The target was a bacterial HicB-like antitoxin domain-containing protein, with the sequence: MNEKMIEYTVIYERGQTNWGAYVPDLPGCVSIGDTLAEVQENIKEAIALYLEVLKEDGQPIPEPSTEVGKVAVTI

The starting antibody Fv, numbered sequentially along each chain, was: VH: QITLKESGPTLVKPTQTLTLTCTFSGFNLNKGGVVVSWIRQPPGKALEWLASIDYDDETYNNPSLKSRLTVTKDTSKNQVVLTMTNMDPVDTATYYCARSKQFSRFIQGFDIWGQGTLVTVSS VL: DIQMTQSPSSLSTSVGDRVTITCRASQDLFRFLAWYQQKPGKAPKLLIYAADNLQSGVASRFSGSGSGTDFTFTISSLQPEDVATYFCQQNVELPLTFGQGTKLEIK

Predicted structure:
């Protein structure tokens, strides 16, 4: 009952044959998938396990500190 | 503090079965996000991943050695055991156990290693 | 299996110099690549994980970069204690595979 919801920014990158994801505020938390939908599911699981290992190792949970935006420019 | 240590015989005759034990402390292999692996290094050569066992008891074996390898764990003793059948002189190597984080099906870099044990296979 | 090719195979340089080692993968790894240091008679030590993340307790002169198939490991200013062999390792698929190593020496 005392669980708090925390949101981390995820960056998705399209590769030639796959999709990759990483979490700027969780160093080394990465995932890969064949489709965007797959990598979205995989990174969700990866974040959960990443935080579980931090707790088990007695390390603090990093605070989210990354925002994303898009800026339109003429080239 | 997280530690791992390999133990077992250091000399094995050809065709015999090798059994190595990895005893660890400072973490729990019943809880998510970690895996213990066996990796070997022949003298002067590259590291070769052998096998892994995760928190859910799933095992992963190097396909080139699959029929020869068995990995098990006993979490009540904080141990992981590697059994490798039909040893040959080319299997002479330093054998390591190591811990890594696992996110989904992906085993990450090995952040904690045992000191290793040299196993010589000779008549 | 994913083959990992390191370059150079050996390197001799001076204290204070910038050291660059490259690793090329036969397949796309995204960021699933680690770098290790190994001194004679010792277990490998993880330096860099997920291509560019410094492992806790590792000196800041070590860094990594790259994504996909081409990766770079850098020592910004070589120190005497950095004499070792350095390995890359992919962890995107099984079997996990390691580079052949780069032996680093001081002139």
């Amino acid at each position: 009952m005392n669980e708090k919801m925390i949101e981390y920014t995820v960056i998705y990158e399209r590769g030639q044959t796959n999709w990759g994801a990483y979490v700027p505020d969780l160093p080394g938390c990465v995932s890969i998938g064949d489709t965007l939908a797959e990598v979205q599911e995989n990174i969700k699981e990866a974040i959960a396990l990443y935080l579980e290992v931090l707790k088990e190792d007695g390390q603090p949970i990093p605070e989210p500190s990354t925002e994303v935006g898009k800026v339109a420019v003429t080239i | 503090q997280i530690t791992l240590k390999e133990s077992g015989p250091t000399l094995v005759k050809p065709t015999q079965t090798l059994t190595l034990t990895c005893t660890f402390s400072g973490f729990n292999l019943n809880k998510g996000g970690v895996v213990v692996s066996w990796i070997r290094q022949p003298p002067g050569k590259a590291l070769e991943w052998l096998a892994s066992i995760d928190y859910d008891d799933e095992t992963y074996n190097n396909p080139s050695l699959k029929s020869r390898l068995t990995v098990t764990k006993d979490t009540s003793k904080n141990q992981v055991v590697l059994t490798m059948t039909n040893m040959d002189p080319v299997d002479t190597a330093t054998y390591y156990c190591a811990r890594s984080k696992q996110f989904s099906r992906f085993i990450q870099g090995f952040d904690i290693w045992g000191q290793g044990t040299l196993v010589t296979v000779s008549s | 299996d994913i083959q990992m090719t390191q370059s150079p195979s050996s390197l001799s340089t001076s204290v204070g110099d910038r050291v660059t080692i490259t690793c090329r993968a036969s397949q796309d790894l995204f960021r699933f690549l680690a770098w290790y240091q190994q001194k004679p008679g010792k277990a490998p030590k993880l330096l860099i994980y997920a291509a560019d993340n410094l492992q806790s307790g590792v000196a800041s002169r070590f860094s990594g970069s790259g994504s996909g198939t081409d990766f770079t490991f850098t020592i910004s200013s070589l120190q005497p204690e950095d004499v070792a062999t350095y390995f890359c390792q992919q962890n995107v698929e099984l079997p996990l595979t390691f580079g052949q190593g780069t032996k680093l020496e001081i002139k």

All structures and changes in binding described here were computed, and none was measured experimentally.

The first variant changed heavy-chain glycine 33 to arginine, in CDR-H1, and was predicted to be advantageous. Glycine had only grazed Leu49 and Val53 on the target helix, whereas arginine lay against Val53 and formed a salt bridge with Glu52. Its long aliphatic stem and charged tip plausibly suited a hydrophobic patch bordered by acids. Nearby, the backbone of heavy-chain Gly32 gained a hydrogen bond to target Glu56, and heavy-chain Lys101 replaced heavy-chain Arg99 as the partner of target Asp57. This variant became the working design.

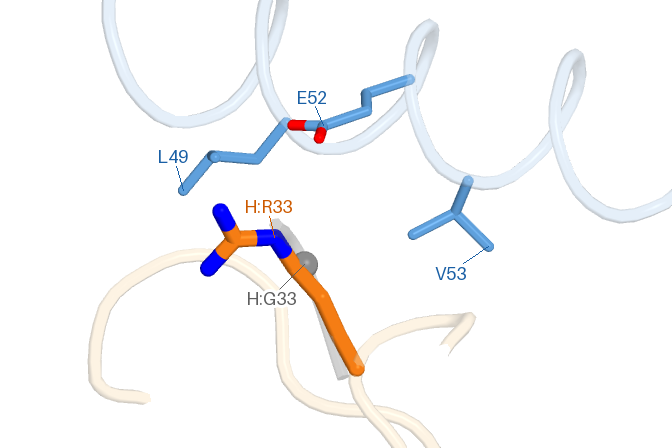
Heavy-chain glycine 33 to arginine, with the old residue in gray, the new side chain in orange and target Leu49, Glu52 and Val53 in blue. Dashes in these pictures mark polar contacts in a single prediction; the text goes by what most predictions agree on, which may be fewer bonds.

Mutating heavy-chain arginine 105 to lysine, in CDR-H3, was predicted to be tolerated, without benefit. The arginine had made only marginal contact with target Ile32, and lysine kept the charge but had no stable contact, so little appeared to be at stake. Arginine was retained.

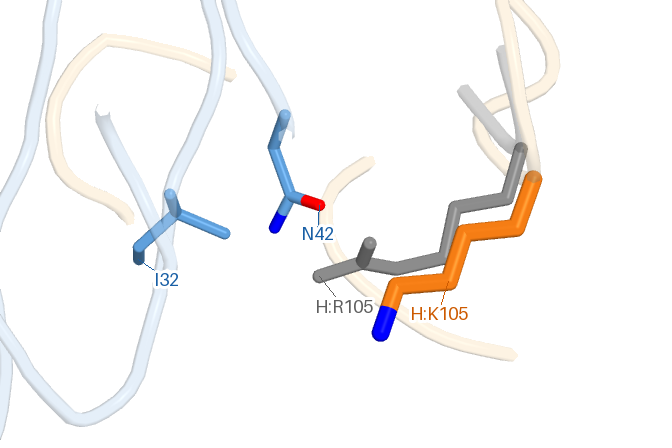
Heavy-chain arginine 105 to lysine, with target Ile32 and Asn42.

Heavy-chain lysine 31 to serine, in CDR-H1, was predicted to be neutral and was not adopted. Both residues merely brushed target Glu56. Despite their opposite charges, the lysine and glutamate had formed no salt bridge that could be lost.

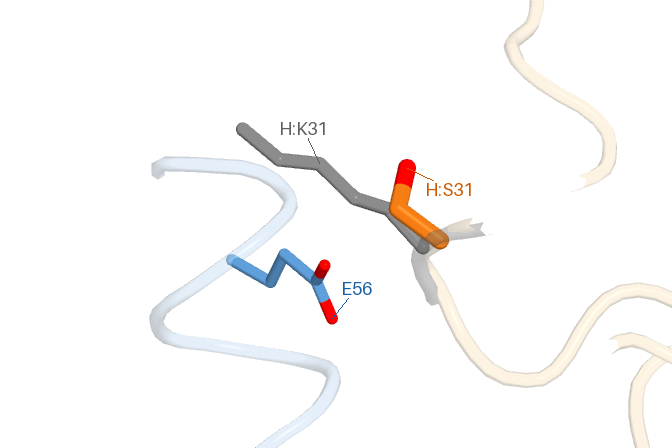
Heavy-chain lysine 31 to serine, beside target Glu56.

The next variant combined heavy-chain arginine 33 to glycine with light-chain asparagine 53 to glutamate, in CDR-L2, and was predicted to be damaging. The salt bridge to target Glu52 disappeared, as did that between heavy-chain Lys101 and target Asp57, while the glutamate rested on target Pro27 as asparagine had. Undoing the earlier gain could account for the result, which left the glutamate's own effect unknown. Neither mutation was kept.

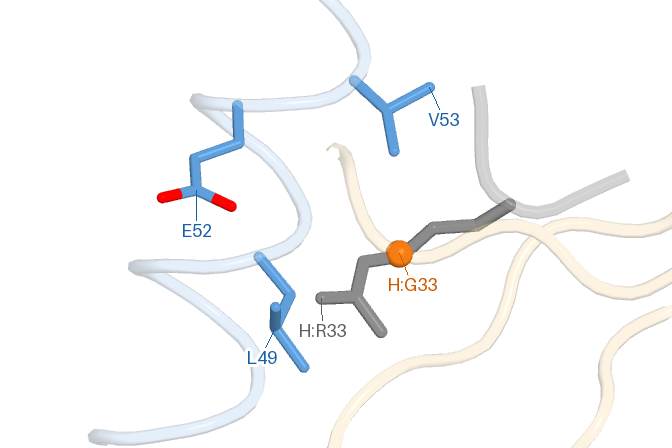
Heavy-chain arginine 33 to glycine, with target Leu49, Glu52 and Val53.

A change of heavy-chain leucine 29 to phenylalanine, in CDR-H1, was predicted to be tolerated, and the working design stayed as it was. Neither residue engaged the target consistently. Heavy-chain Arg33 lost its salt bridge to target Glu52 at no evident cost, suggesting that its value did not rest on that charge pair alone.

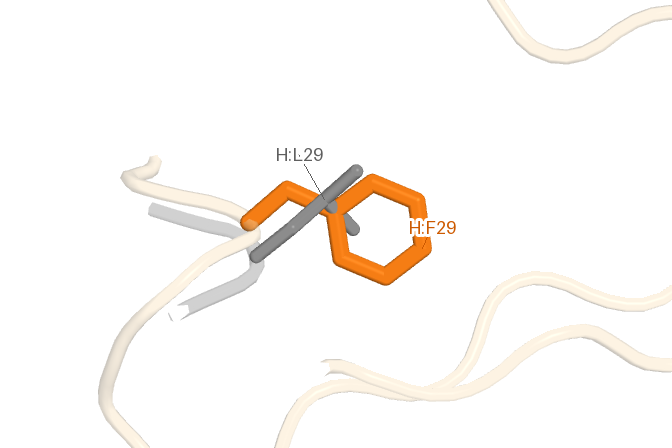
Heavy-chain leucine 29 to phenylalanine, with no target residue near enough to be drawn.

In CDR-L3, light-chain valine 92 to tyrosine was predicted to be advantageous. Valine had scarcely reached Ile32 on a target strand, but tyrosine packed against it and hydrogen-bonded to Asn18 in a target loop. A large ring with a polar tip can serve both kinds of neighbor, which probably outweighed the loss of packing between light-chain Ala50 and target Gly28. The tyrosine joined heavy-chain Arg33 in the working design.

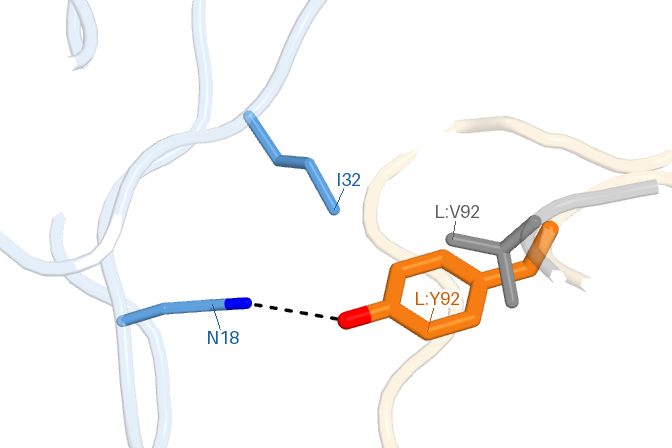
Light-chain valine 92 to tyrosine, with target Asn18 and Ile32.

Changing heavy-chain serine 104 to leucine, in CDR-H3, was predicted to be severely damaging. Serine had lightly touched target Glu45 and Leu49, while leucine packed against Glu45 and Ala46. Farther along the helix, however, target Glu56 lost its hydrogen bond to heavy-chain Gly32. In these surroundings the extra bulk may have gained local contact at the expense of the wider fit, and the variant was set aside.

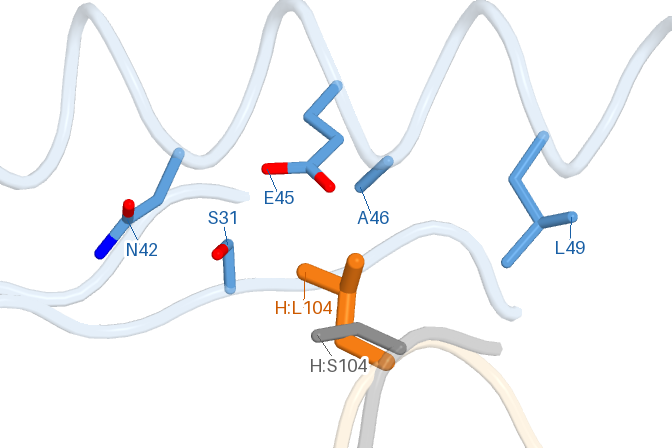
Heavy-chain serine 104 to leucine, with target Ser31, Asn42, Glu45, Ala46 and Leu49.

Light-chain aspartate 28 to glycine and phenylalanine 30 to glutamine, made together in CDR-L1, were predicted to be highly damaging. The aspartate had hydrogen-bonded to the backbone of target Gln16, and the phenylalanine had covered a strand surface formed by target Glu13, Gly20, Ala21, Tyr22 and Ile32. Without them, the antibody could not be placed reliably on the target. The two effects were inseparable here, and both mutations were discarded.

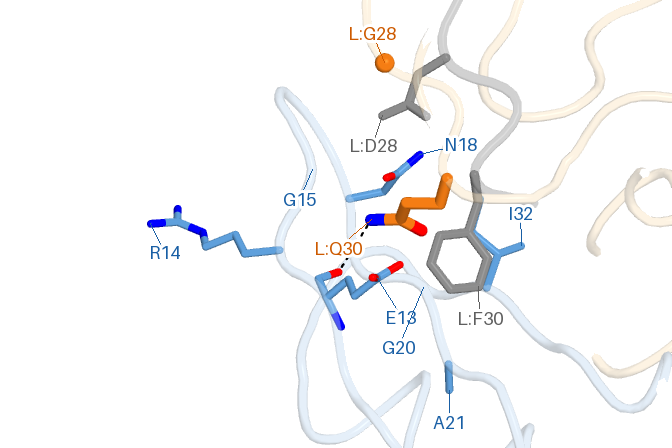
Light-chain aspartate 28 to glycine and phenylalanine 30 to glutamine, with target residues including Glu13, Asn18, Gly20, Ala21 and Ile32.

Light-chain phenylalanine 30 to serine, made alone, was also predicted to be severely damaging. Again no reliable bound arrangement emerged, although light-chain Asp28 was still present. A small polar side chain presumably could not replace a ring lying across the strands, where target Gly20 would allow a close approach. Phenylalanine remained.

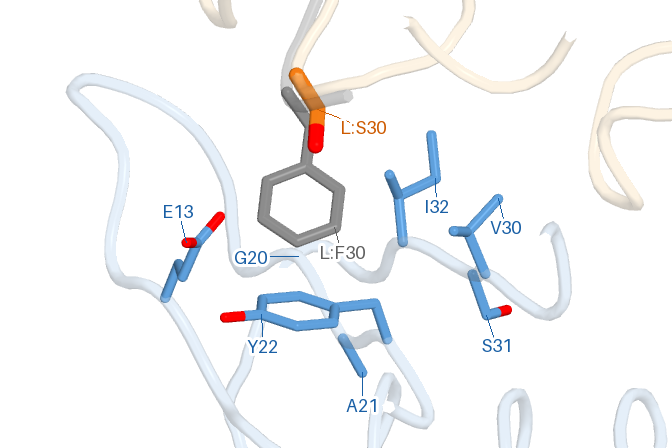
Light-chain phenylalanine 30 to serine, with target residues including Glu13, Gly20, Ala21, Tyr22 and Ile32.

Pairing heavy-chain arginine 105 to methionine with light-chain alanine 50 to isoleucine, in CDR-L2, was predicted to be damaging. Methionine lost the arginine's slight contact with target Ile32. Isoleucine pressed against target Gly28 and Val30, which alanine had only skimmed, but light-chain Phe32 lost its packing with target Ser31. Crowding was one possible cause and the removal of a positive charge near an acidic target another. The pair was not carried forward.

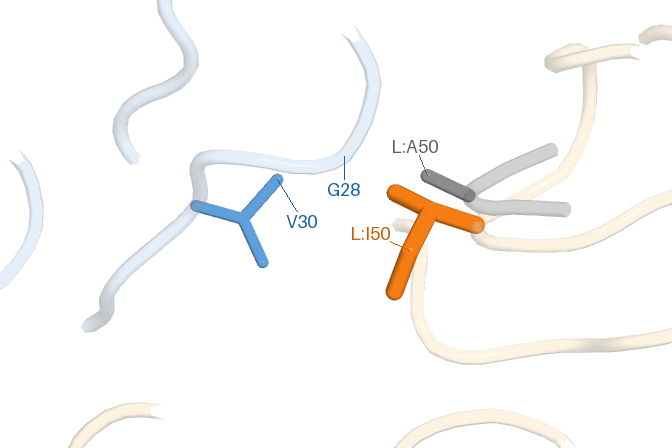
Light-chain alanine 50 to isoleucine, with target Gly28 and Val30.

For heavy-chain phenylalanine 103 to glutamate, in CDR-H3, the predicted effect was strongly damaging. The ring had lain against target Tyr50 and Val53, and glutamate kept only the former contact. The hydrogen bond to target Glu56 and light-chain packing against target Tyr22 and Ser31 were also lost. A carboxylate was probably costly to bury on the hydrophobic face of an acidic helix, and it was rejected.

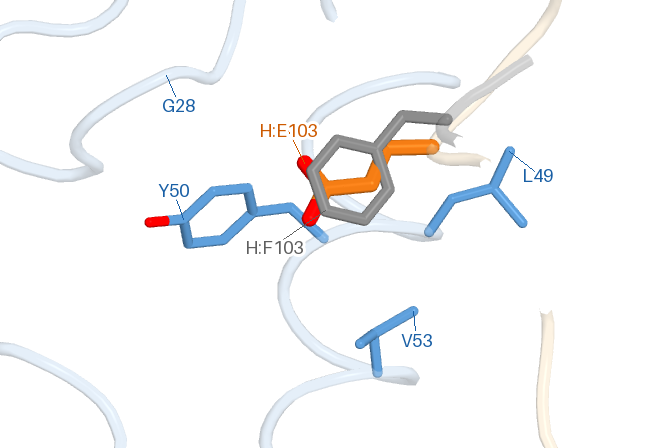
Heavy-chain phenylalanine 103 to glutamate, with target Gly28, Leu49, Tyr50 and Val53.

Heavy-chain phenylalanine 103 to isoleucine, combined with heavy-chain serine 104 to leucine, was predicted to be advantageous. Isoleucine settled against target Ala46 and Leu49 instead of Tyr50 and Val53, and leucine turned serine's glancing contacts into packing with target Glu45, Ala46 and Leu49. This time the hydrogen bond to target Glu56 survived. Since the same leucine had fared badly beside phenylalanine, the smaller neighbor may have made room for it, although isoleucine was never examined alone. Both mutations entered the working design.

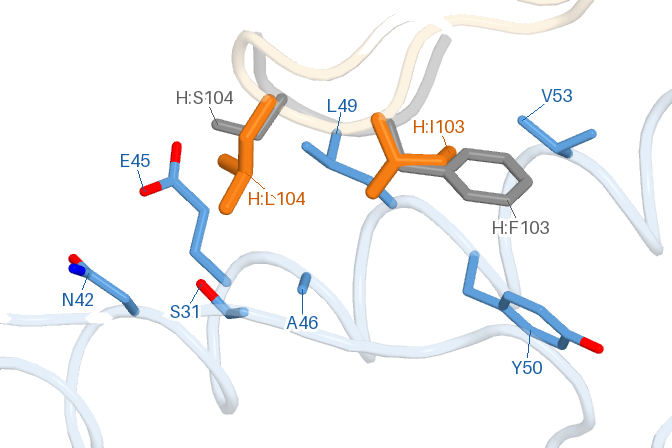
Heavy-chain phenylalanine 103 to isoleucine and serine 104 to leucine, with target residues including Glu45, Ala46, Leu49, Tyr50 and Val53.

Converting light-chain phenylalanine 32 to tyrosine, in CDR-L1, was predicted to be severely damaging. The ring stayed on target Val30 but exchanged Ser31 for Ile32. Across the interface, heavy-chain Ile103 lost its packing with target Ala46 and Leu49, and heavy-chain Arg33 with target Val53, while other CDR-H3 residues picked up contacts. The added hydroxyl apparently could not be accommodated without disturbing the fit on the helix, so phenylalanine was kept.

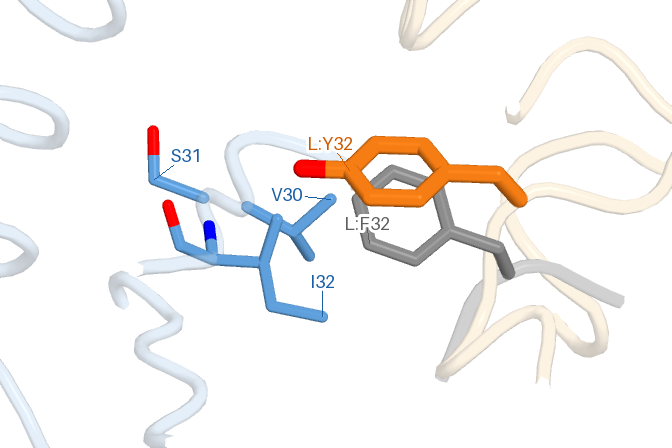
Light-chain phenylalanine 32 to tyrosine, with target Val30, Ser31 and Ile32.

A variant carrying heavy-chain isoleucine 103 to leucine and light-chain arginine 31 to histidine, in CDR-L1, was predicted to be highly damaging. The isoleucine had packed against target Ala46 and Leu49 and the arginine against target Tyr22, but no dependable complex was obtained with their replacements. Altered branching, the loss of arginine's reach and charge, or both could have been responsible. The working design was unchanged.

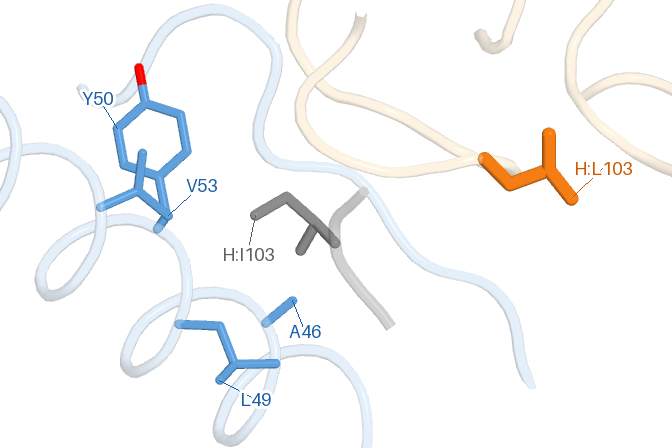
Heavy-chain isoleucine 103 to leucine, with the variant superimposed on the earlier design's pose beside target Ala46, Leu49, Tyr50 and Val53.

In CDR-H1, heavy-chain glycine 32 to alanine was predicted to be strongly damaging. The backbone hydrogen bond to target Glu56 vanished, heavy-chain Arg33 no longer packed against target Leu49 and Val53, and heavy-chain Ile103 also lost Leu49. Glycine allows backbone conformations and close approaches that a methyl group hinders, and the loop may have needed that freedom. Glycine was retained.

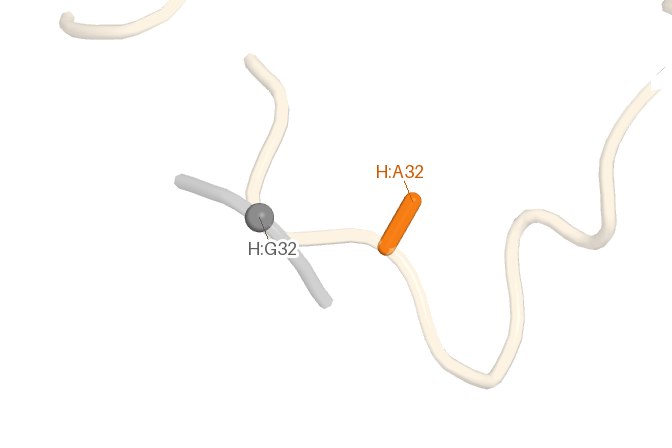
Heavy-chain glycine 32 to alanine, with the old binder superimposed on the new pose and no target residue near enough to be drawn.

Mutation of heavy-chain glutamine 108 to asparagine, in CDR-H3, was predicted to be severely damaging and was not kept. Glutamine had only grazed target Gly28, and asparagine made no lasting contact. Yet the antibody shifted, taking heavy-chain Arg33 off target Val53 and heavy-chain Ile103 off target Ala46 and Leu49. The glutamine's direct contact did not explain so large an effect, though it may have supported the shape of the loop.

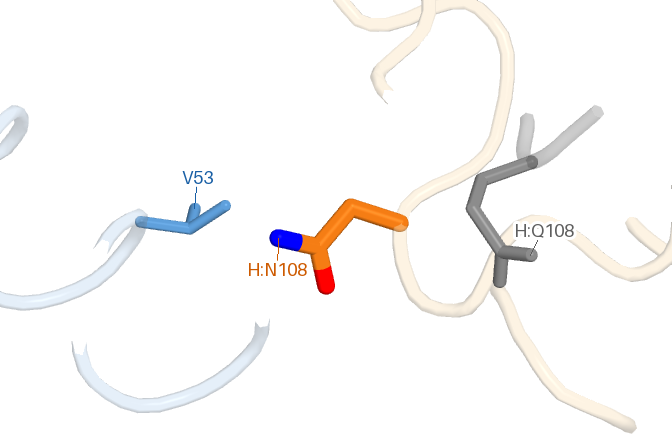
Heavy-chain glutamine 108 to asparagine, with target Val53 and the old binder superimposed on the new pose.

Together, heavy-chain glutamine 108 to threonine and light-chain arginine 31 to leucine were predicted to be highly damaging. Threonine had no stable target contact, and leucine gave up the arginine's packing with target Tyr22 for a faint touch on Val30. The antibody shifted and lost the same helix contacts as in the preceding variant. That resemblance pointed to the missing glutamine without clearing the light-chain mutation, and neither change was adopted.

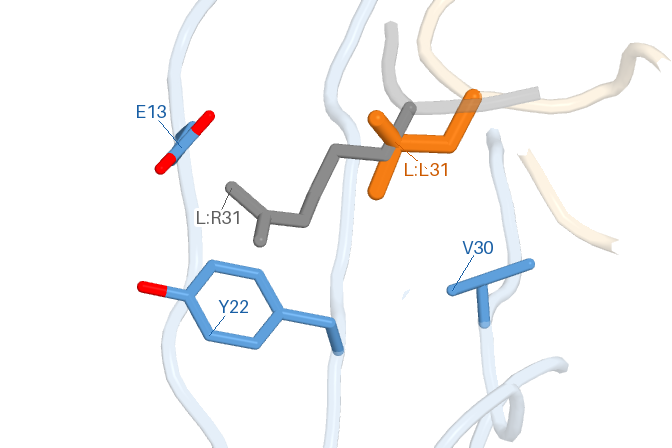
Light-chain arginine 31 to leucine, with target Glu13, Tyr22 and Val30.

Heavy-chain lysine 31 to serine recurred in the updated working design and was again predicted to be tolerated, with no gain. Either residue made only slight contact with target Glu56, consistent with a peripheral position, and lysine stayed.

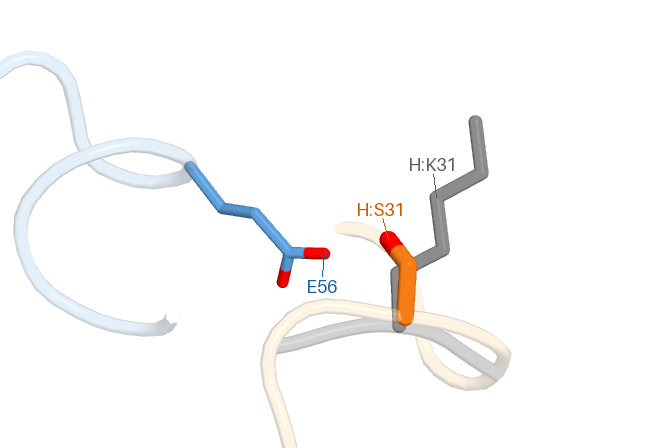
Heavy-chain lysine 31 to serine, next to target Glu56.

The best design overall carried heavy-chain Arg33, Ile103 and Leu104 and light-chain Tyr92. Its interface was modeled with confidence, and together these mutations were predicted to be strongly advantageous relative to the start. Its sequence was: VH: QITLKESGPTLVKPTQTLTLTCTFSGFNLNKGRVVVSWIRQPPGKALEWLASIDYDDETYNNPSLKSRLTVTKDTSKNQVVLTMTNMDPVDTATYYCARSKQILRFIQGFDIWGQGTLVTVSS VL: DIQMTQSPSSLSTSVGDRVTITCRASQDLFRFLAWYQQKPGKAPKLLIYAADNLQSGVASRFSGSGSGTDFTFTISSLQPEDVATYFCQQNYELPLTFGQGTKLEIK

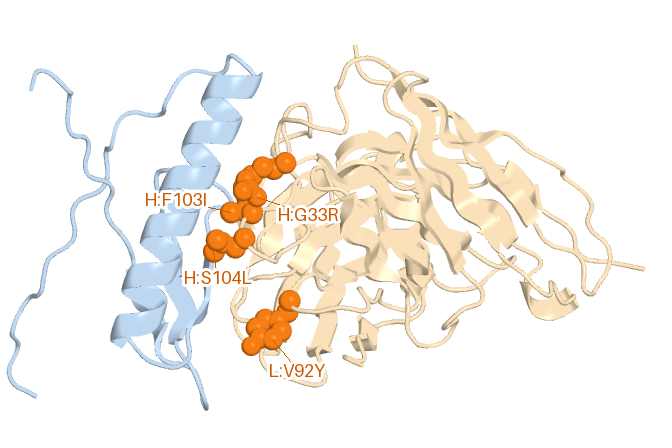
The whole final complex, with the target in pale blue, the binder in pale orange and the side chains that differ from the start as orange spheres.

The predictions favored a binder that held the target's helix and strands at once. On the helix, they favored aliphatic side chains fitted as a pair, heavy-chain Ile103 and Leu104, over target Ala46 and Leu49. Beside them lay the long, basic heavy-chain Arg33 and Lys101, both resting on target Val53, with the lysine also pairing with Asp57; the arginine's early salt bridge did not persist. Glycine was preferred at heavy-chain position 32, whose backbone bonded to target Glu56. On the strands, the preference was for aromatic light-chain residues: Phe30 over the surface around target Gly20, Phe32 against target Val30 and Ser31, and Tyr92 spanning target Ile32 and Asn18.

The predictions disfavored polar replacements for light-chain Phe30, an acid at heavy-chain position 103, and heavy-chain Leu104 beside an unchanged Phe103. Even conservative mutations were costly at heavy-chain Gly32 and Gln108 and light-chain Phe32. The case for keeping light-chain Arg31 and Ala50 was less certain, since they changed only in double mutants. Mutations at the margin, such as heavy-chain positions 29 and 31, offered little, and added packing was favored only when the hold on both helix and strands was preserved.